Researcher: This site mixes greasy side chains with charged lysines, across strands, loops and helices. A binder has to cover the former without stranding the latter away from water. The target is large ribosomal subunit protein uL15, and the binder is a nanobody.

Target sequence: MRNFHVRKSHYWCPTINVEKIWSLIPEHVQRQYSTTKSKAPVIDVVQSGYHKVLGKGKLPKQPVIVKAKFFSKRAEEKIKKVGGACLLVA

Starting nanobody: QVQLQESGGGLVQAGGSLRLSCAASGSSFDDEVWGWYRQAPGKQREFVAISDDKNSSYAGSVKGRFTISRDNAKNTVYLQMNSLEPEDTAVYYCNVIEDYAMYWGQGTQVTVSA

This is the structural model for those sequences.
């Protein structure tokens, strides 16, 4: 790693990839969702300190509603494919 | 138990408009997330529109033509569909998320003829 910190004034942009979205909710809640498609958590990544959702990795085949300030095209496609939706927040 | 009932579907010619309604009973959903989805024959259910109390988002294929809205006093969400095209033909479902549960309506058929 080149340094401990990114330059906040030029480079810093709090992003999270779709593969990590489920890690933002408590473990016991995650277990409830792993066995049914009738449930979908609402995950607001902004409350967790992220602004943008990017498309790296795989989502579990479970519906999820994601709130963020930005979704990449890949992220949006993956979220929709699992039966979820993307809600842009201001 | 929460129950959702869609209405307002029907047959319309291309270029026309329809307004779908989804009324909820059994609980108040003032702060909950509401959505509209659709399913054409032989295809998977796809996202159309979603809103919370302050924000809304749309599928790219319907952006600019469809509008989601709500009337909290009536516990009802709407989908105004303008400039309809044959590709919009599908069964339209509303849903709401309360706590951890996703509740679905039974669907209303929209058919757009050329």
């Amino acid at each position: 790693m080149r340094n401990f910190h990114v330059r906040k004034s030029h480079y810093w942009c709090p992003t999270i990839n779709v593969e990590k979205i489920w890690s933002l909710i408590p473990e016991h809640v995650q277990r409830q969702y792993s066995t049914t498609k009738s449930k979908a958590p609402v995950i607001d990544v902004v409350q967790s300190g992220y602004h943008k959702v990017l498309g790296k990795g795989k989502l579990p085949k479970q519906p999820v509603i994601v709130k963020a300030k930005f979704f990449s095209k890949r992220a949006e496609e993956k979220i929709k494919k699992v039966g979820g939706a993307c809600l842009l927040v201001a | 138990q929460v129950q959702l009932q869609e209405s307002g579907g029907g047959l319309v010619q291309a270029g026309g408009s329809l307004r779908l309604s989804c009324a909820a009973s059994g609980s108040s959903f003032d702060d909950e997330v509401w959505g509209w989805y659709r399913q054409a024959p032989g295809k998977q259910r796809e996202f159309v529109a979603i809103s919370d109390d302050k924000n809304s988002s749309y599928a790219g294929s319907v952006k600019g033509r469809f509008t989601i809205s709500r009337d909290n006093a009536k516990n009802t969400v709407y989908l105004q569909m303008n400039s309809l095209e044959p590709e919009d033909t599908a069964v339209y479902y509303c849903n709401v998320i309360e706590d951890y549960a996703m509740y679905w309506g039974q669907g209303t058929q929209v058919t757009v003829s050329a």

Modeller: Every structure and outcome here is a model's prediction, plausible but never measured. Numbering runs sequentially along each chain, without an antibody scheme. The starting nanobody has no reliable pose, and each step is compared with the baseline, the best design so far.

Researcher: Estimate whether D31Y/Y100N improves, impairs or maintains binding.

Modeller: It likely improves it greatly, and becomes the baseline. A defined complex appears, with Asn100 in the binder's CDR3 loop packing against and hydrogen bonding to target Tyr33, and pairing backbones with target Ala40. A small amide plausibly suits that spot. Binder Tyr31, in CDR1, makes no lasting contact, but the two mutations' effects can't be separated.

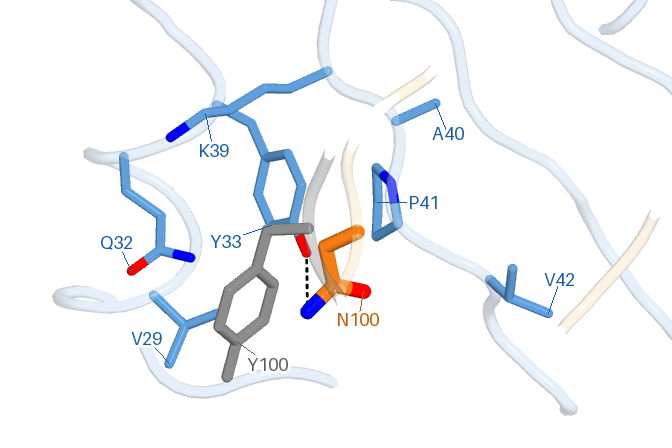
Y100N near target Tyr33 and Ala40, with the old side chain gray, the new one orange and target residues blue. Throughout, dashed lines are the polar contacts of just the one model drawn; the text follows the consensus of the predictions, so the two can differ.

Researcher: Is S57E/I97V predicted to strengthen or weaken binding?

Modeller: Predicted to weaken it sharply, with no reliable pose left. Binder Ser57, in CDR2, rests on target Leu87 and hydrogen bonds to the Leu88 backbone, while binder Ile97, in CDR3, covers target Val42 and Ile65. Either a charge beside leucines or a shorter hydrophobic side chain could be responsible.

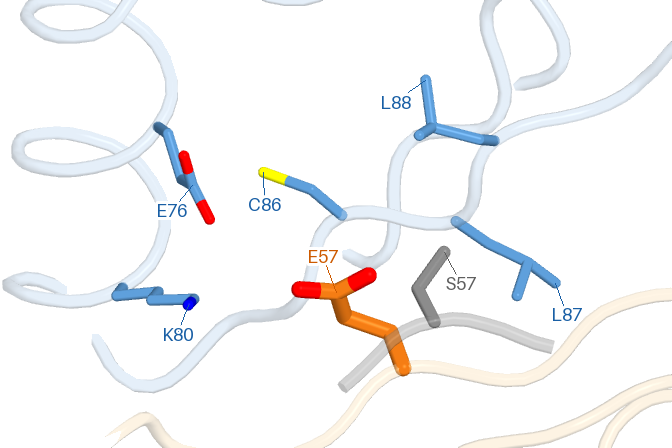
S57E with target Cys86, Leu87 and Leu88.

Researcher: Rate S57L as positive, negative or null for affinity.

Modeller: Strongly negative, most likely, and the pose is lost. Leucine might seem a match for target Leu87, but it cannot make serine's hydrogen bond and may be too bulky so near the target's strand.

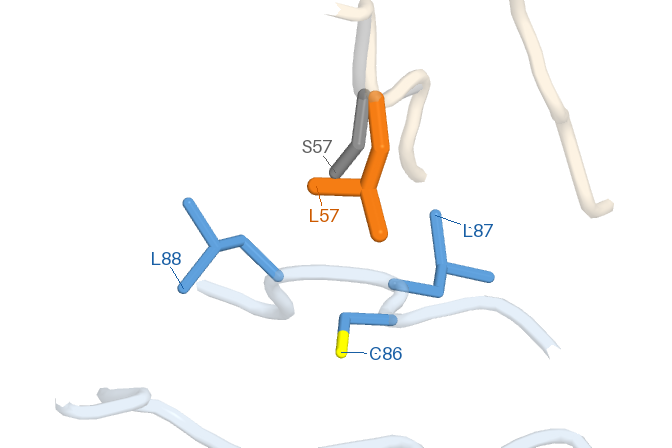
S57L laid onto the baseline pose, beside target Cys86, Leu87 and Leu88.

Researcher: What is your estimate for D52E/M102R?

Modeller: It likely impairs binding severely, leaving no dependable complex. Binder Asp52 forms a salt bridge with target Lys67 and touches Leu87. Binder Met102 lies against target Ser38, Lys39, Ala40 and Pro63, pairing backbones with Ser38. Glutamate may overreach the bridge, or arginine may sit badly near the lysine.

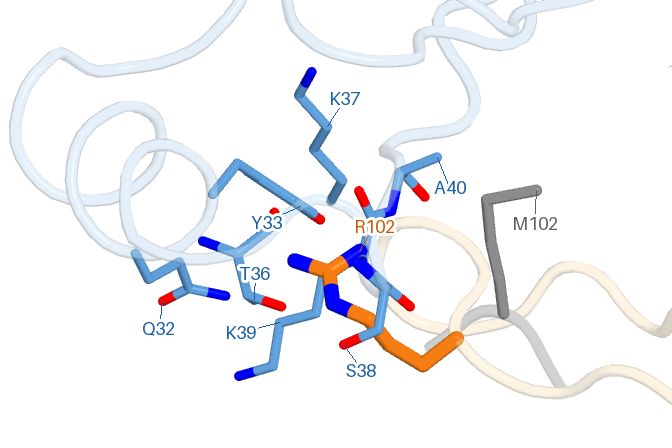
M102R laid onto the baseline pose, near target Ser38, Lys39 and Ala40.

Researcher: Should S57G strengthen or weaken binding?

Modeller: It is predicted to weaken it greatly, without a settled pose. Glycine gives up the hydroxyl that reaches the target's Leu88 backbone and makes the chain more flexible. This baseline apparently can't afford that, so we keep Ser57.

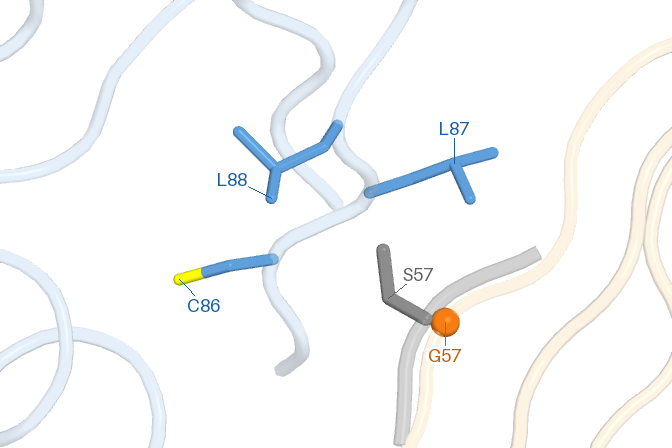
S57G laid onto the baseline pose, beside target Leu87 and Leu88.

Researcher: How do you rate V33I/N55Y/N100Y?

Modeller: Negative for predicted affinity, so the baseline stands. Binder residue 33 keeps target Val42 but trades Ile65 for Lys67. Binder Tyr55 touches target Val89 and Ala90, losing asparagine's packing on Leu87 and Leu88 and its hydrogen bond to the Ala90 backbone. Binder Tyr100 still meets target Tyr33 but no longer pairs with Ala40, and binder Met102 loses its backbone bond to target Ser38. Those lost hydrogen bonds may explain the decline.

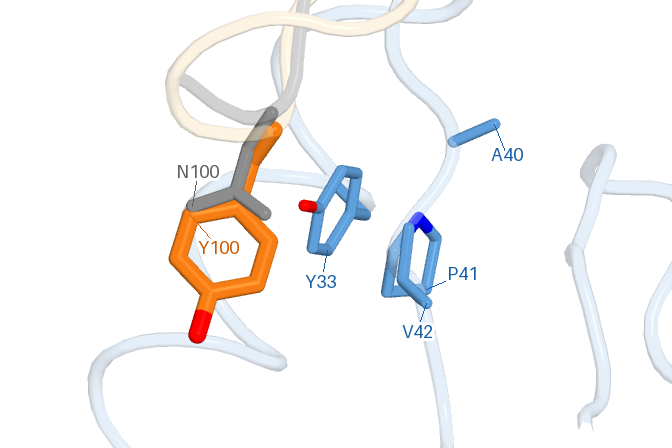
N100Y with target Tyr33, Ala40 and Val42.

Researcher: Estimate the effect of D30R/I97L/A101W.

Modeller: It likely improves binding, and is the new baseline. Binder Ala101 only grazed the target's loop, whereas Trp101 lies against its Thr36, Ser38 and Lys39. Binder Asn100 also gains a hydrogen bond to the target's Ala40 backbone. However, binder Leu97 only brushes target Val42 and Ile65, which isoleucine covered, and binder Arg30 makes no stable contact. The broad tryptophan ring is a plausible source of the gain, though it isn't tested alone.

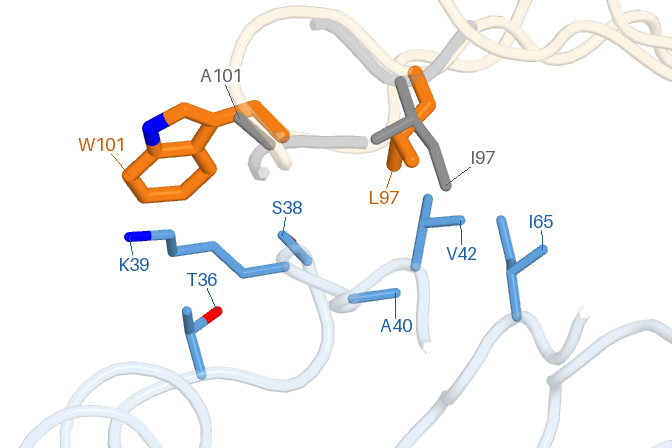
I97L/A101W with target Thr36, Ser38, Lys39, Val42 and Ile65.

Researcher: Is F29I/V33I/S57G expected to strengthen or weaken binding?

Modeller: Expected to strengthen it, so we carry all three forward. Binder Ile33 now sits against target Val42, where valine's contact had faded, and binder Ile29 stays off the interface. Binder Gly57 loses serine's hydrogen bond, but elsewhere binder Glu46 gains a salt bridge to target Lys80, and binder Phe47 and Ile50 meet target Cys86 and Ala85, respectively. Glycine may let those surfaces settle together. Since S57G alone did badly earlier, its effect seems to depend on the surrounding sequence.

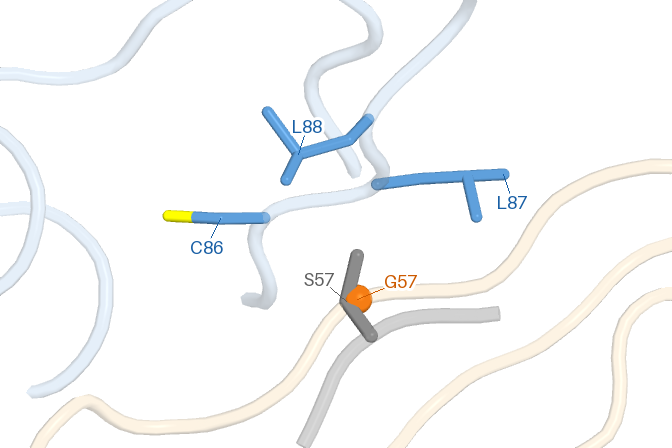
S57G with target Cys86, Leu87 and Leu88.

Researcher: Rate N100F for affinity.

Modeller: Very negative, most likely, with no credible pose. Binder Asn100 hydrogen bonds to target Tyr33 and the Ala40 backbone. Phenylalanine offers a ring for packing but no polar group, which suggests that packing alone is insufficient here.

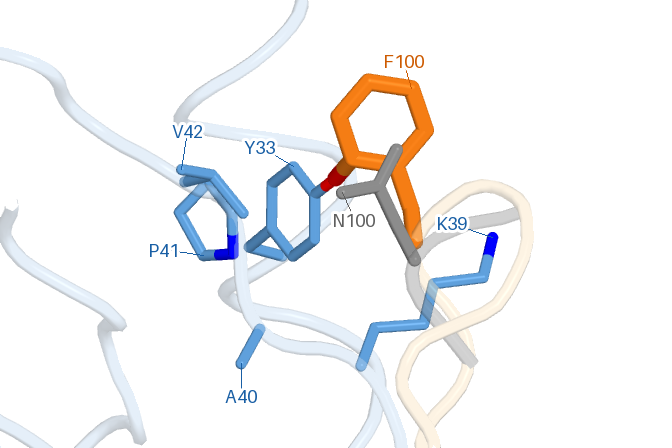
N100F with target Tyr33, Ala40 and Val42.

Researcher: Does S56T/N100Y likely improve, impair or maintain binding?

Modeller: It likely impairs it, although a pose survives. Binder Thr56 keeps serine's backbone pairing with target Leu88. Binder Tyr100 touches target Tyr33 and Val42 and still pairs backbones with Ala40, but asparagine's side-chain hydrogen bonds are gone. That seems the likelier cost, and we keep neither mutation.

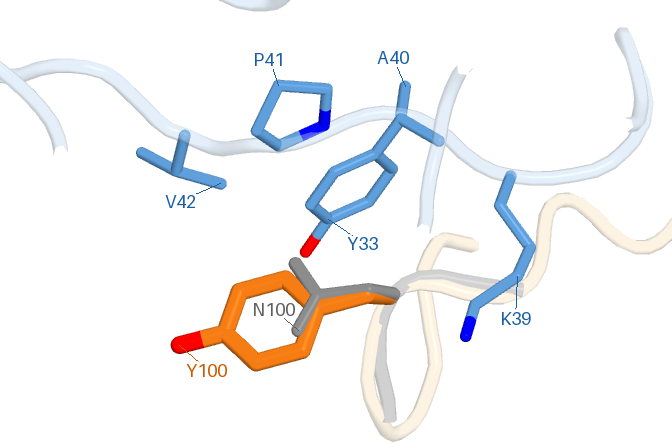
N100Y with target Tyr33, Ala40 and Val42.

Researcher: Is W34V predicted to strengthen or weaken binding?

Modeller: Predicted to strengthen it, and it joins the baseline. Neither side chain at this CDR1 position holds a contact with the target, and the only other change is that binder Asn55 leaves target Leu87. The contacts don't explain the gain.

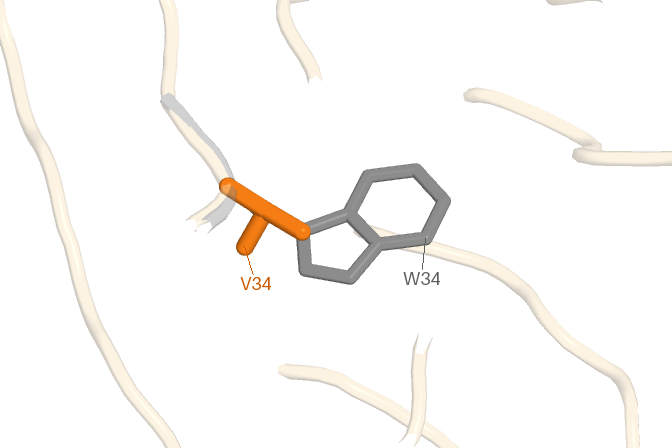
W34V, with no target residue close enough to draw.

Researcher: Is I33S positive, negative or null?

Modeller: Strongly negative for predicted affinity, and the complex becomes uncertain. Binder Ile33 covers target Val42. Serine is smaller and polar, so it probably leaves that greasy surface poorly shielded from water.

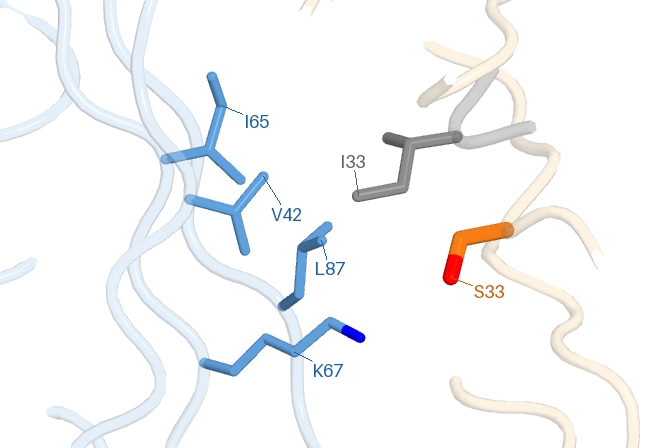
I33S with target Val42, Ile65 and Leu87.

Researcher: Estimate what I33V/M102N does to binding.

Modeller: It likely impairs it severely, with no trustworthy pose. Valine shortens the binder's reach toward target Val42, while asparagine replaces the flexible, nonpolar methionine lying on target Ser38, Ala40 and Pro63. Earlier baselines held a pose with binder Val33, so I suspect M102N more, without proof.

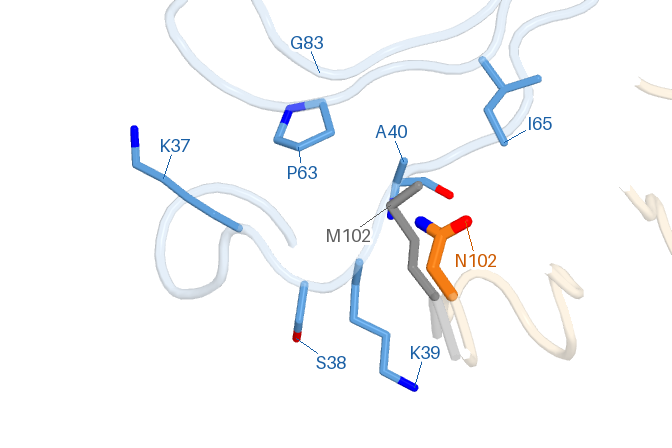
M102N with target Ser38, Ala40 and Pro63.

Researcher: Would S51M/N55Y/Y58S strengthen or weaken binding?

Modeller: Neither; predicted binding stays about the same, and the baseline is unchanged. In CDR2, Met51 only skims target Leu87, as serine did, and Ser58 drops tyrosine's faint contacts. Binder Tyr55 keeps target Val89 and exchanges Leu88 for Leu87 and Ala90. Binder Phe47 gains target Glu76, but binder Ile50 leaves target Ala85 and binder Ser56 loses its pairing with target Leu88. Gains and losses may cancel.

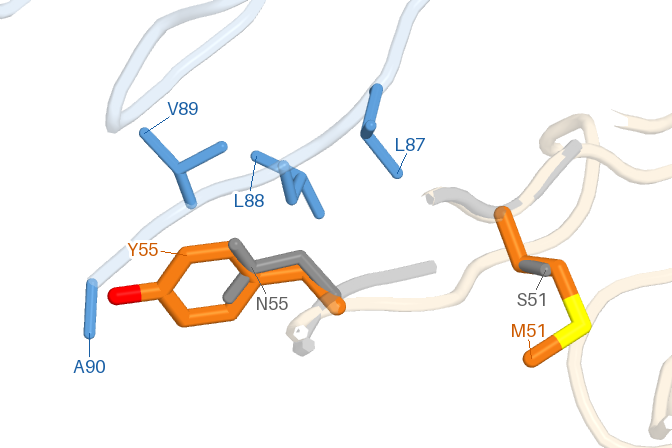
N55Y and S51M with target Leu87, Val89 and Ala90.

Researcher: Rate D52A/G57L/N100I.

Modeller: Heavily negative for affinity, most likely, with no convincing pose. Binder Ala52 cannot form the salt bridge to target Lys67, binder Leu57 adds bulk beside target Leu87, and binder Ile100 lacks the amide that bonds to target Tyr33 and Ala40. Any of these could be enough.

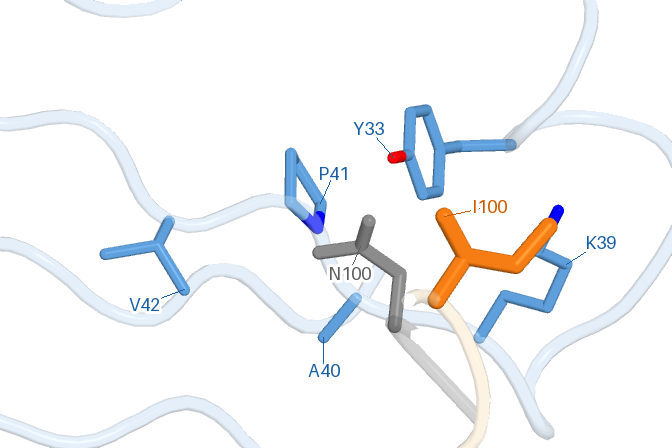
N100I laid onto the baseline pose, near target Tyr33 and Ala40.

Researcher: What do you estimate for S51A/L97F/D99A?

Modeller: It likely impairs binding greatly, and the pose is lost. The original contacts are all light: binder Ser51 with target Leu87, binder Leu97 with target Ala40, Val42 and Ile65, and binder Asp99 with target Lys39. They don't readily explain so large a drop, though phenylalanine might crowd the interface, and alanine removes a charge complementary to the lysine.

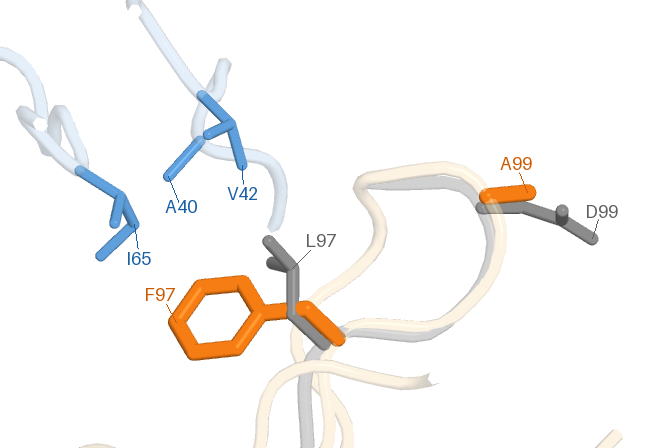
L97F/D99A with target Ala40, Val42 and Ile65.

Researcher: Is I50Y/N55L/N100L predicted to strengthen or weaken binding?

Modeller: Predicted to weaken it sharply, leaving no stable arrangement. Binder Ile50 fits against target Ile65, Ala85 and Leu87, where tyrosine may be too large. The leucines remove the binder's amides beside target Leu88 and Val89 and at target Tyr33. The blame can't be divided, but the result fits the other losses seen when Asn100 is replaced.

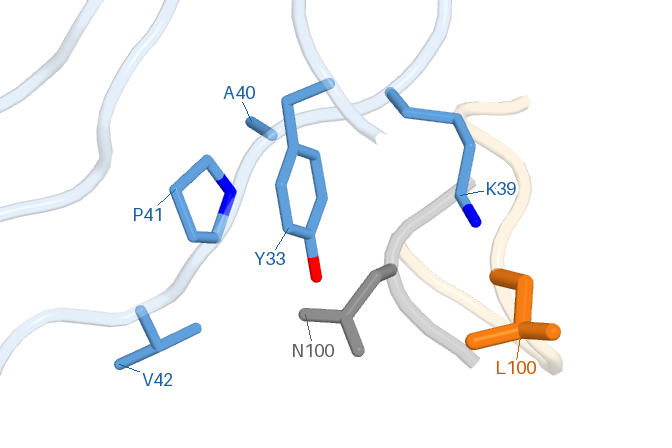
N100L laid onto the baseline pose, near target Tyr33 and Ala40.

Researcher: How does D52W/N55L/L97D rate?

Modeller: Strongly negative for predicted affinity, again without a reliable pose. Binder Trp52 forfeits the salt bridge to target Lys67, binder Leu55 changes the shape presented to target Leu88 and Val89, and binder Asp97 puts a charge near target Val42 and Ile65. Breaking an ion pair and burying a charge could both be costly.

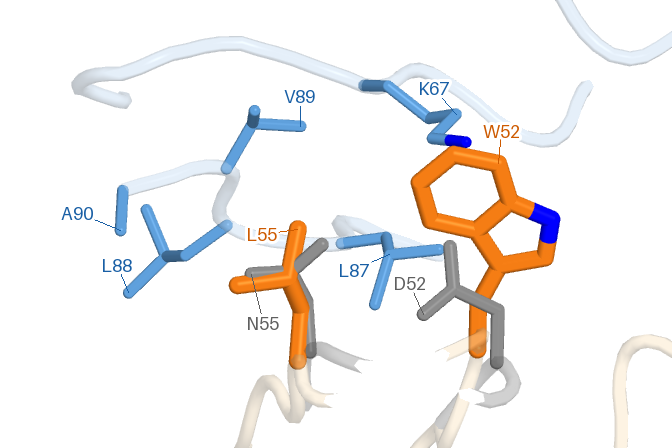
D52W/N55L laid onto the baseline pose, near target Lys67, Leu87, Leu88 and Val89.

Researcher: Which design is best overall?

Modeller: The one carrying F29I/D30R/D31Y/V33I/W34V/S57G/I97L/Y100N/A101W. It has a confidently modelled interface and is predicted to bind far better than the start.

Its sequence: QVQLQESGGGLVQAGGSLRLSCAASGSSIRYEIVGWYRQAPGKQREFVAISDDKNSGYAGSVKGRFTISRDNAKNTVYLQMNSLEPEDTAVYYCNVLEDNWMYWGQGTQVTVSA

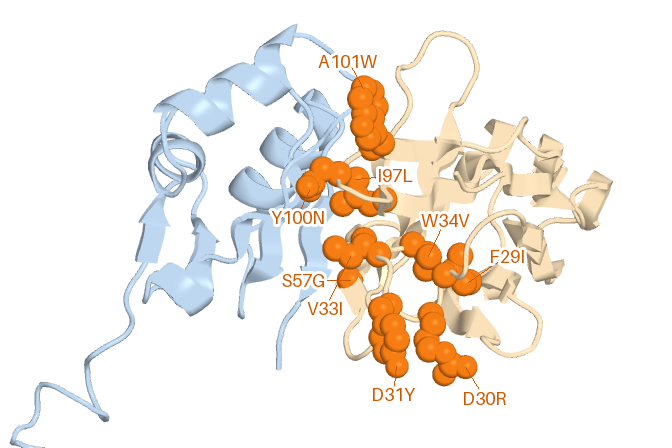
The whole final complex, with the target pale blue, the binder pale orange and side chains that differ from the start as orange spheres.

Researcher: So what does this target want from a binder?

Modeller: The predictions favor moderately sized hydrophobic side chains over the target's strands, with binder Ile33 on target Val42 and binder Ile50 on target Ile65, Ala85 and Leu87. In CDR3 they favor Asn100, hydrogen bonding to target Tyr33 and Ala40, followed by large, mostly nonpolar side chains, Trp101 and Met102, along the target loop around Ser38.

Around that core, binder Asp52 and Glu46 pair with target Lys67 and Lys80, and binder Ser56 pairs backbones with target Leu88. The framework also contributes, with Phe47 against target Lys80, Ala85 and Cys86, and Gln44 and Gly60 hydrogen bonding to target Lys81 and Glu76, respectively. Binder position 57 seems to need a small residue, serine or glycine depending on context.

The clearest things to avoid in the binder are serine at 33, bulk at 57, and a ring or purely greasy side chain at 100. Replacing Ile50, Asp52 or Met102, or putting a ring or charge at 97, also looks unfavorable, though those predictions come only from combined mutations.